# Side-chain swaps in a nanobody against a peptidase inhibitor I78 family protein

The nanobody (VHH) was modelled over a patch made of a short helix, a strand and neighbouring loops, where hydrophobic side chains and exposed backbone lay among charged residues. This surface belonged to the target, a peptidase inhibitor I78 family protein from Alphaproteobacteria. Structures and outcomes alike were computed, not measured in an assay.

Target sequence: MALANGGGTGMREPQPPIDGPDTCGAAAFVELVGQPAAALEGLSFDGPVRVIGPRQAVTMDFLPQRINFLVDDAGVITRIRCG

Starting nanobody: QVQLVESGGGLVQAGGSLRLSCAASGRTSSLGSMGWFRQAQGKEREFVATINLRFGKTYYTNSVKGRFTISRDDATNTVYLQMNSLKPEDTAIYYCAASDDIIFSPKWKASLVNYWGQGTQVTVSS

Predicted structure:
């Protein structure tokens, strides 16, 4: 799609893999997309964190500061979402 | 739903030890963290210790570091709080806590807890 070619200019980097507004500092972790969730073990987080599988049920509450790492069936981080 | 059942509370002299247990049952596969809070008379419920269930990392409030140890038995969905060198200020109702969230710091707030136990009294006499 021509409009998706870096916003039509062709020189822009791909959009970060953050789903929705970044209210939780997710931008600092975009390099983890494509890596296994085990990469989180050595990191520090001030707020709550979730690692959510494709079929995992979790509580439905919304916390803007919570970092959600979405993983595929292989446990690889595919998206990051605050909430 | 998840149910949490504590045991092991009681009366102990200062300098003594107690071991608390918390068994989780129900839909436990989504749990990210388990731990302990306590509430002394006239005070707010405060964080004591947690173990995150994904990576096995443990965190403690400063006043219990070096004296309390949290551990888990993966086979039985049970966490333990070994409390050594107990002091009168450790007197409180101790609550088992669990959350779907993975907790990476000693700043686990009570508002983030999804499941609470009924509490077990720990009394430390001087």
């Amino acid at each position: 799609m021509a409009l998706a070619n870096g916003g039509g200019t062709g020189m822009r980097e791909p959009q970060p893999p953050i789903d929705g507004p970044d209210t939780c500092g997710a931008a600092a972790f975009v390099e983890l997309v494509g890596q296994p969730a085990a990469a989180l073990e050595g990191l520090s987080f001030d707020g709550p964190v979730r690692v959510i599988g494709p079929r995992q049920a979790v509580t439905m509450d919304f916390l803007p500061q919570r970092i959600n790492f979405l993983v595929d069936d292989a446990g690889v981080i595919t998206r990051i979402r605050c909430g | 739903q998840v149910q949490l059942v504590e045991s092991g509370g009681g009366l102990v002299q200062a300098g003594g030890s107690l071991r608390l247990s918390c068994a989780a049952s129900g839909r436990t596969s989504s749990l990210g963290s388990m731990g302990w809070f306590r509430q002394a008379q006239g005070k707010e419920r405060e964080f004591v210790a947690t173990i995150n269930l994904r990576f096995g990392k443990t965190y403690y409030t400063n006043s219990v570091k070096g004296r309390f140890t949290i551990s888990r038995d993966d086979a039985t969905n049970t966490v333990y709080l070994q409390m050594n060198s107990l002091k009168p200020e450790d007197t409180a109702i101790y609550y088992c806590a669990a959350s779907d969230d993975i907790i990476f710091s000693p700043k686990w707030k009570a508002s983030l807890v999804n499941y609470w136990g009924q509490g077990t009294q720990v009394t430390v006499s001087s």

Residues were numbered sequentially along each chain, not by an antibody scheme. At the start, the binder's CDR2 loop met target Leu40, Glu41 and Val51, while its CDR3 loop lay along the strand at target Val49 and reached the adjoining loops. A script chose the swaps, all in the binder, and each mutant was built on the best design so far, called the incumbent.

## 1. Arg54 to Trp

The interaction made by the Arg54 to Trp mutant was predicted to lose strength against the incumbent. Arg54, in CDR2, had rested against target Val51. The mutant could not be placed reliably, so its contacts were unknown, but a rigid indole may fit there less well than a flexible arginine.

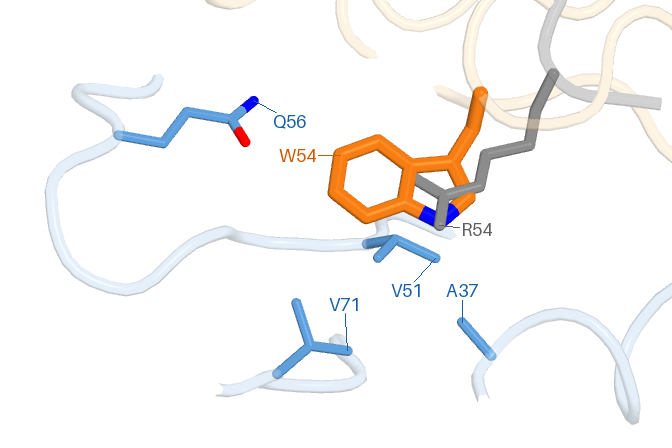
Arg54 to Trp near target Ala37, Val51, Gln56 and Val71, with the old side chain gray, the new one orange and target residues blue. Throughout, dashed lines are the polar contacts of just the one model drawn; the discussion ignores those that don't recur across predictions.

## 2. Asp101 to Asn and Phe104 to Leu

With Asp101 to Asn and Phe104 to Leu, predicted binding was severely impaired. In CDR3, Asp101 had formed salt bridges with target Arg50 and Arg66, and Phe104 had lain against target Phe45 and Val49. No dependable complex emerged. Losing the charge, the ring or both could have been responsible.

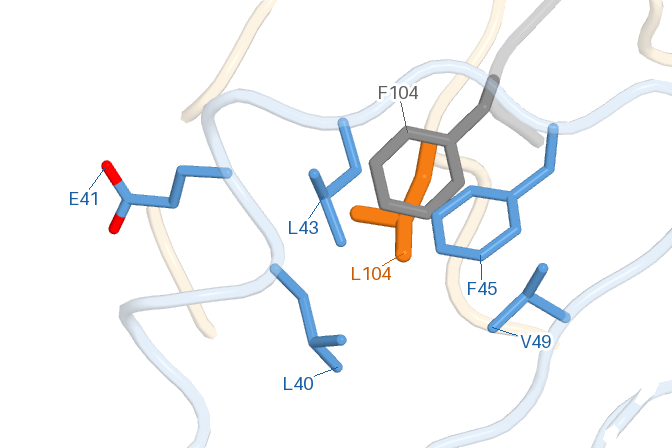
Phe104 to Leu among target Leu40, Glu41, Leu43, Phe45 and Val49.

## 3. Asp101 to Ala and Ile102 to Tyr

The computed change in binding for Asp101 to Ala with Ile102 to Tyr was a large decrease. Binder Ile102 had touched target Val49 and Val51, its backbone hydrogen-bonded to that of Val49. The mutant's placement was uncertain, but alanine could not supply the salt bridges of Asp101, and tyrosine may have crowded the strand.

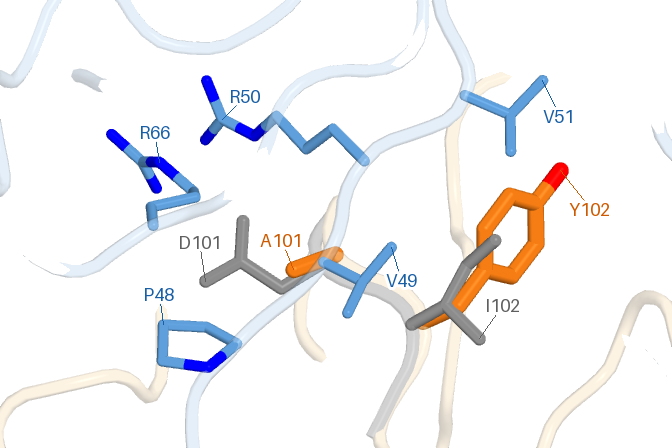
Ile102 to Tyr and Asp101 to Ala, laid onto the earlier pose, with target Pro48, Val49, Arg50, Val51 and Arg66.

## 4. Arg27 to Asn and Ser105 to Glu

For Arg27 to Asn with Ser105 to Glu, modelled binding deteriorated relative to the incumbent. Arg27, in CDR1, had made no lasting contact, and Ser105, in CDR3, had only grazed target Phe45 and Asp46. A glutamate might be repelled by Asp46, although there was no trustworthy structure to support this.

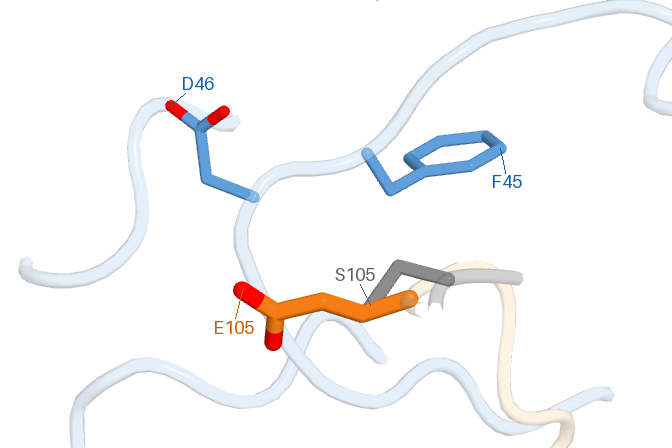
Ser105 to Glu beside target Phe45 and Asp46.

## 5. Arg27 to Gly and Phe55 to Met

When the binder took on Arg27 to Gly and Phe55 to Met, its engagement was expected to be greatly impaired. Phe55, in CDR2, had leaned on Leu40 and Glu41 of the target helix, whereas binder Arg27 had no regular partner. With the new arrangement unresolved, altered helix packing could not be distinguished from a loosening of CDR1 by glycine.

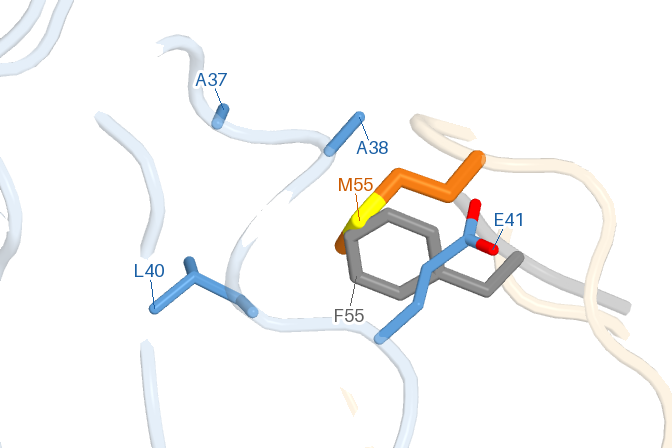
Phe55 to Met near target Ala37, Ala38, Leu40 and Glu41.

## 6. Asp100 to Phe and Asp101 to Leu

The mutant carrying Asp100 to Phe and Asp101 to Leu lost much of the incumbent's predicted binding strength. Binder Asp100 had touched target Val58 and hydrogen-bonded to the backbone of Thr59. No clear pose was found. Hydrophobic replacements presumably left target Arg50 and Arg66 without an acidic partner, though neither swap was tested alone.

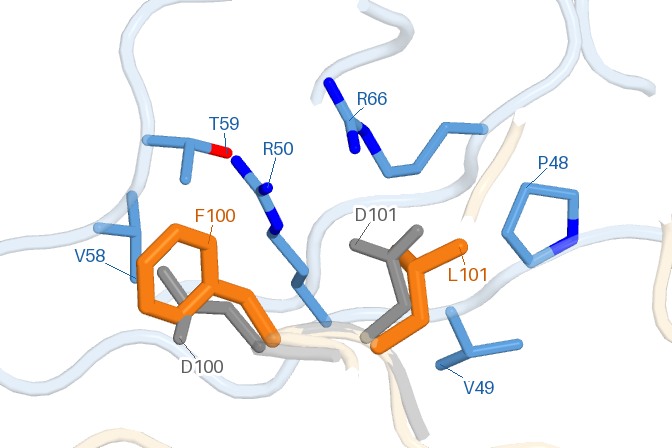
Asp101 to Leu and Asp100 to Phe, overlaid on the earlier pose, with target Arg50, Val58, Thr59 and Arg66.

## 7. Lys57 to Arg and Ile102 to Leu

Under Lys57 to Arg and Ile102 to Leu, predicted binding was improved, and both swaps were carried forward. Arg57, in CDR2, kept the lysine's hydrogen bond to the backbone of target Glu41. Leu102 kept the backbone pairing and packing with target Val49 but no longer reached Val51. Both swaps conserved the local chemistry, and the contacts did not explain the gain or assign it to either.

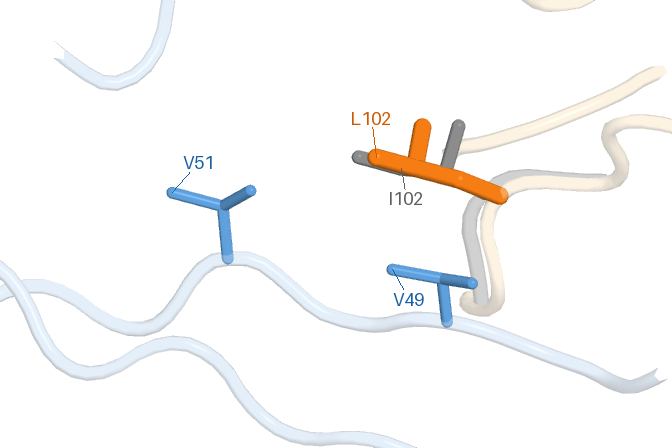
Ile102 to Leu beside target Val49 and Val51.

## 8. Phe55 to Leu and Arg57 to Asn

Phe55 to Leu with Arg57 to Asn produced a large decrease in computed binding. Both original residues had engaged the target helix, Phe55 through packing and Arg57 through the backbone of Glu41. Asparagine may have been too short for that hydrogen bond, but the complex was too uncertain to tell.

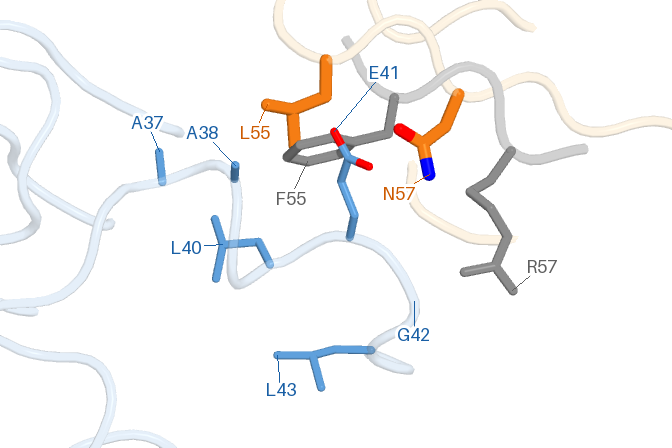
Phe55 to Leu and Arg57 to Asn near target Ala38, Leu40, Glu41 and Leu43.

## 9. Asp101 to Glu

For Asp101 to Glu alone, predicted binding deteriorated sharply. The aspartate had sat against target Pro48 while pairing with Arg50 and Arg66, and the mutant found no well-defined position on the target. Because glutamate keeps the charge and adds only a methylene, the site appeared to depend on precise placement of the carboxylate.

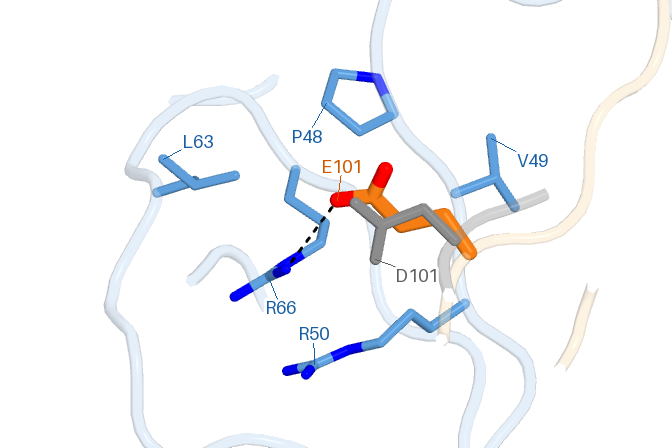
Asp101 to Glu among target Pro48, Val49, Arg50, Leu63 and Arg66.

## 10. Ser105 to Tyr

Once the binder took on Ser105 to Tyr, its engagement was expected to be much weaker. The serine had brushed target Phe45 and Asp46, whereas the tyrosine made no consistent contact. Binder Lys107 lost a salt bridge to target Asp46, although binder Phe55 gained contact with target Ala38. The bulky ring probably displaced this part of CDR3.

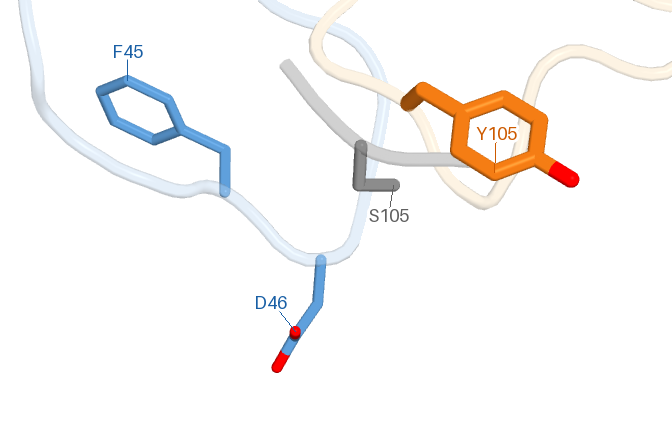
Ser105 to Tyr beside target Phe45 and Asp46.

## 11. Arg57 to Pro and Asp101 to Arg

The interaction made with Arg57 to Pro and Asp101 to Arg was predicted to fall far below the incumbent's in strength. No reliable geometry was obtained, and either swap could have contributed. Proline cannot donate a hydrogen bond to the backbone of target Glu41, and arginine put a positive charge where target Arg50 and Arg66 had met a negative one.

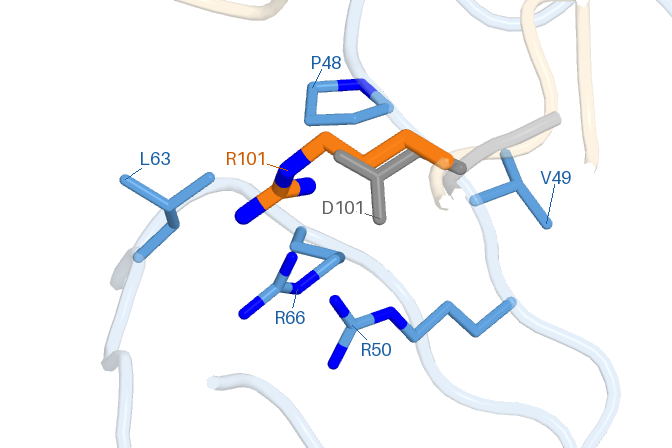
Asp101 to Arg, superimposed on the earlier pose, with target Pro48, Arg50, Leu63 and Arg66.

## 12. Arg54 to Asn and Phe55 to Tyr

Modelled binding under Arg54 to Asn and Phe55 to Tyr was heavily impaired. The original pair had covered target Val51, Leu40 and Glu41, but the new contacts could not be established. Asparagine may have fallen short of Val51, or the tyrosine hydroxyl may have fitted poorly against the helix.

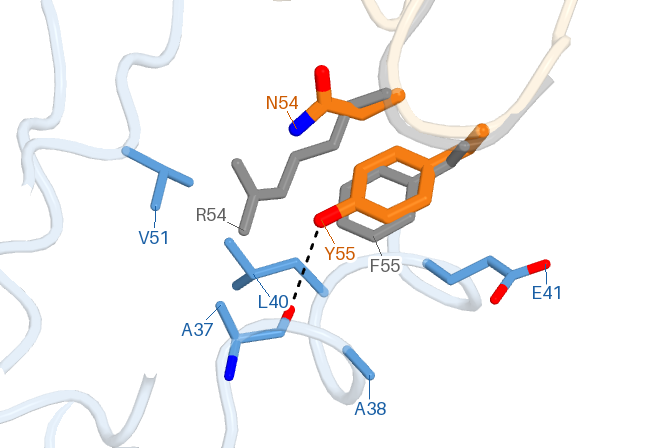
Phe55 to Tyr and Arg54 to Asn near target Ala37, Ala38, Leu40, Glu41 and Val51.

## 13. Leu112 to Trp

The computed change in binding for Leu112 to Trp was an increase, and this mutant became the incumbent. Leu112, in CDR3, had touched target Pro48 and Leu63. Tryptophan kept both and extended to Gly47 and Gln65.

Elsewhere, binder Asp101 gained packing with target Arg66, binder Lys107 with target Asp46, and binder Phe104 added a backbone hydrogen bond to target Ser44. The broad indole probably covered loop surface that leucine could not reach and helped seat the rest of CDR3.

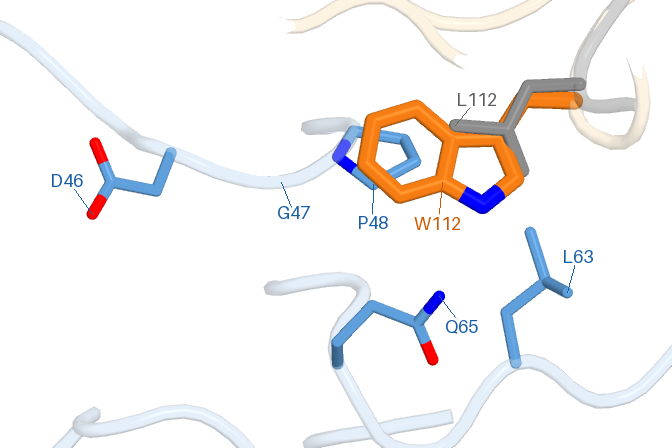
Leu112 to Trp among target Asp46, Gly47, Pro48, Leu63 and Gln65.

## 14. Phe104 to Tyr

For Phe104 to Tyr, predicted binding deteriorated greatly against the new incumbent. The ring still lay against target Leu40, Ser44, Phe45 and Val49, but the backbone hydrogen bond to Ser44 was gone. The added hydroxyl may have been costly to bury in this largely nonpolar site, or may have shifted the loop.

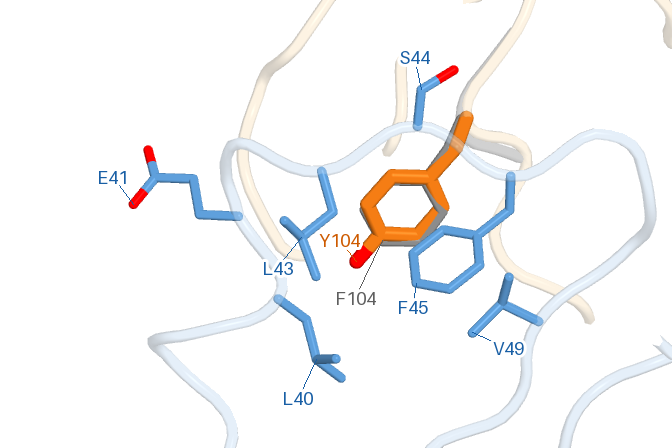
Phe104 to Tyr among target Leu40, Ser44, Phe45 and Val49.

## 15. Phe55 to Val and Tyr59 to Phe

When the binder took on Phe55 to Val and Tyr59 to Phe, its engagement was expected to be roughly preserved, and the incumbent stayed. Val55 retained target Glu41 but lost Ala38 and Leu40, while Phe59 lost the tyrosine's faint contact with target Leu43. Binder Arg57 gained a hydrogen bond to the Leu43 backbone, and binder Phe104 exchanged target Leu40 for Glu41. These adjustments may have offset the lost packing.

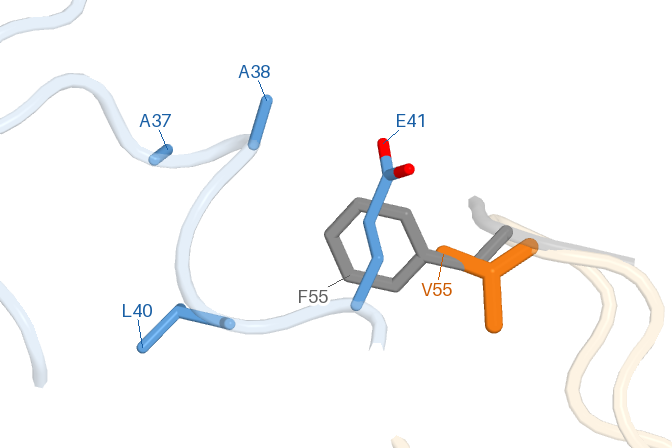
Phe55 to Val near target Ala37, Ala38, Leu40 and Glu41.

## 16. Ile103 to Gln

The Ile103 to Gln mutant kept about the predicted binding strength of the incumbent and was not adopted. Ile103, in CDR3, had rested on target Pro48, which glutamine only skimmed. That side-chain contact therefore seemed to contribute little.

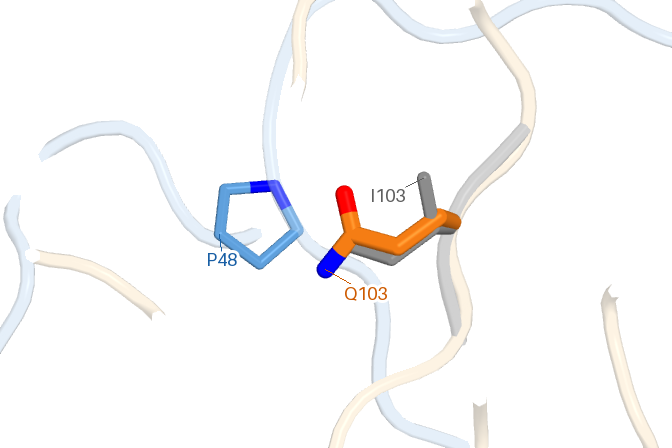
Ile103 to Gln beside target Pro48.

## 17. Phe104 to Leu

With Phe104 to Leu alone, modelled binding was impaired. Leucine still touched target Phe45 and Val49 but lost Leu40 and Ser44, and its backbone bonded to that of Phe45 in place of the bond to Ser44. The smaller side chain apparently filled the site less completely.

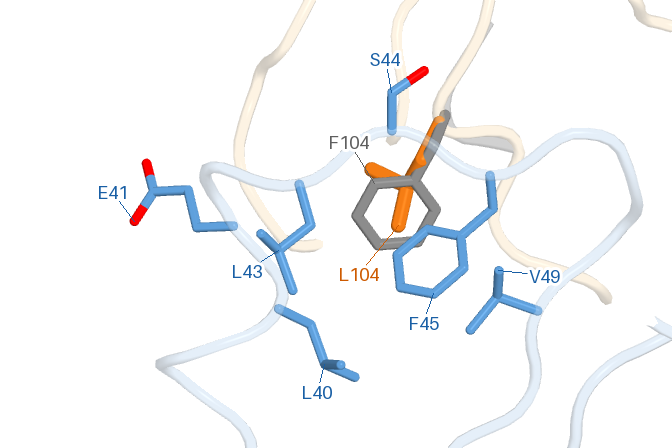
Phe104 to Leu among target Leu40, Ser44, Phe45 and Val49.

## 18. Arg54 to Phe

Arg54 to Phe gave a decrease in computed binding. Arginine had lain against target Val51, whereas phenylalanine held no stable contact. Together with the earlier tryptophan mutant, this suggested that a long, flexible chain suited the position better than an aromatic ring.

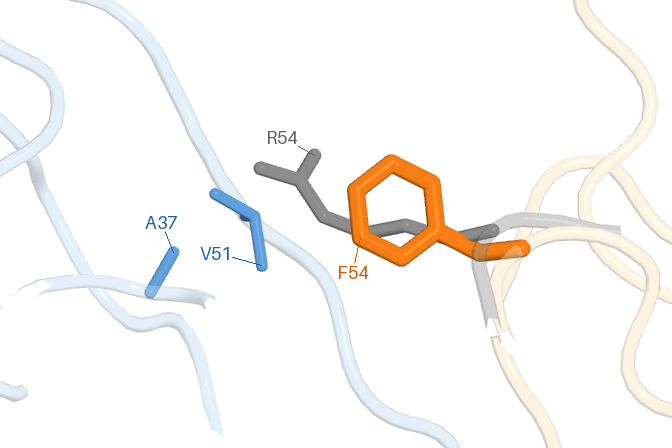
Arg54 to Phe near target Ala37 and Val51.

## The final design and the target's preferences

The best design carried Lys57 to Arg, Ile102 to Leu and Leu112 to Trp. It was predicted to bind far better than the starting nanobody, and its interface was modelled with confidence.

Final sequence: QVQLVESGGGLVQAGGSLRLSCAASGRTSSLGSMGWFRQAQGKEREFVATINLRFGRTYYTNSVKGRFTISRDDATNTVYLQMNSLKPEDTAIYYCAASDDLIFSPKWKASWVNYWGQGTQVTVSS

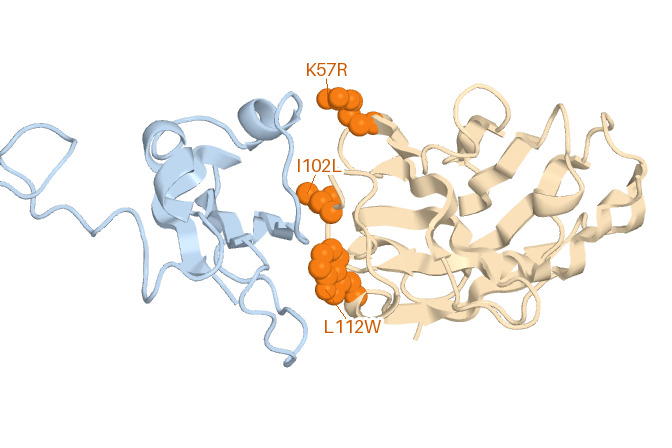
The final complex, with the target pale blue, the binder pale orange and the side chains that differ from the start as orange spheres.

The predictions favored an interface carried mainly by CDR3. Single swaps supported aspartate at binder position 101, facing target Arg50 and Arg66; phenylalanine at 104, against target Leu40, Phe45 and Val49; and tryptophan at 112, across target Pro48 and Leu63. Leucine at 102, paired with the target strand, and arginine at 57, donating a hydrogen bond to the helix backbone, were favored together but never isolated. A small serine suited binder position 105, where it finally bonded to the backbone of target Phe45, near the salt bridge from binder Lys107 to target Asp46.

The predictions argued against aromatic rings at binder position 54, bulk at 105, and either an added hydroxyl or the smaller leucine at 104. Every mutant that replaced Asp101 fared far worse, even with the charge retained. There was more latitude at binder position 103, which accepted glutamine, and possibly at 55, where valine was tolerated alongside Tyr59 to Phe.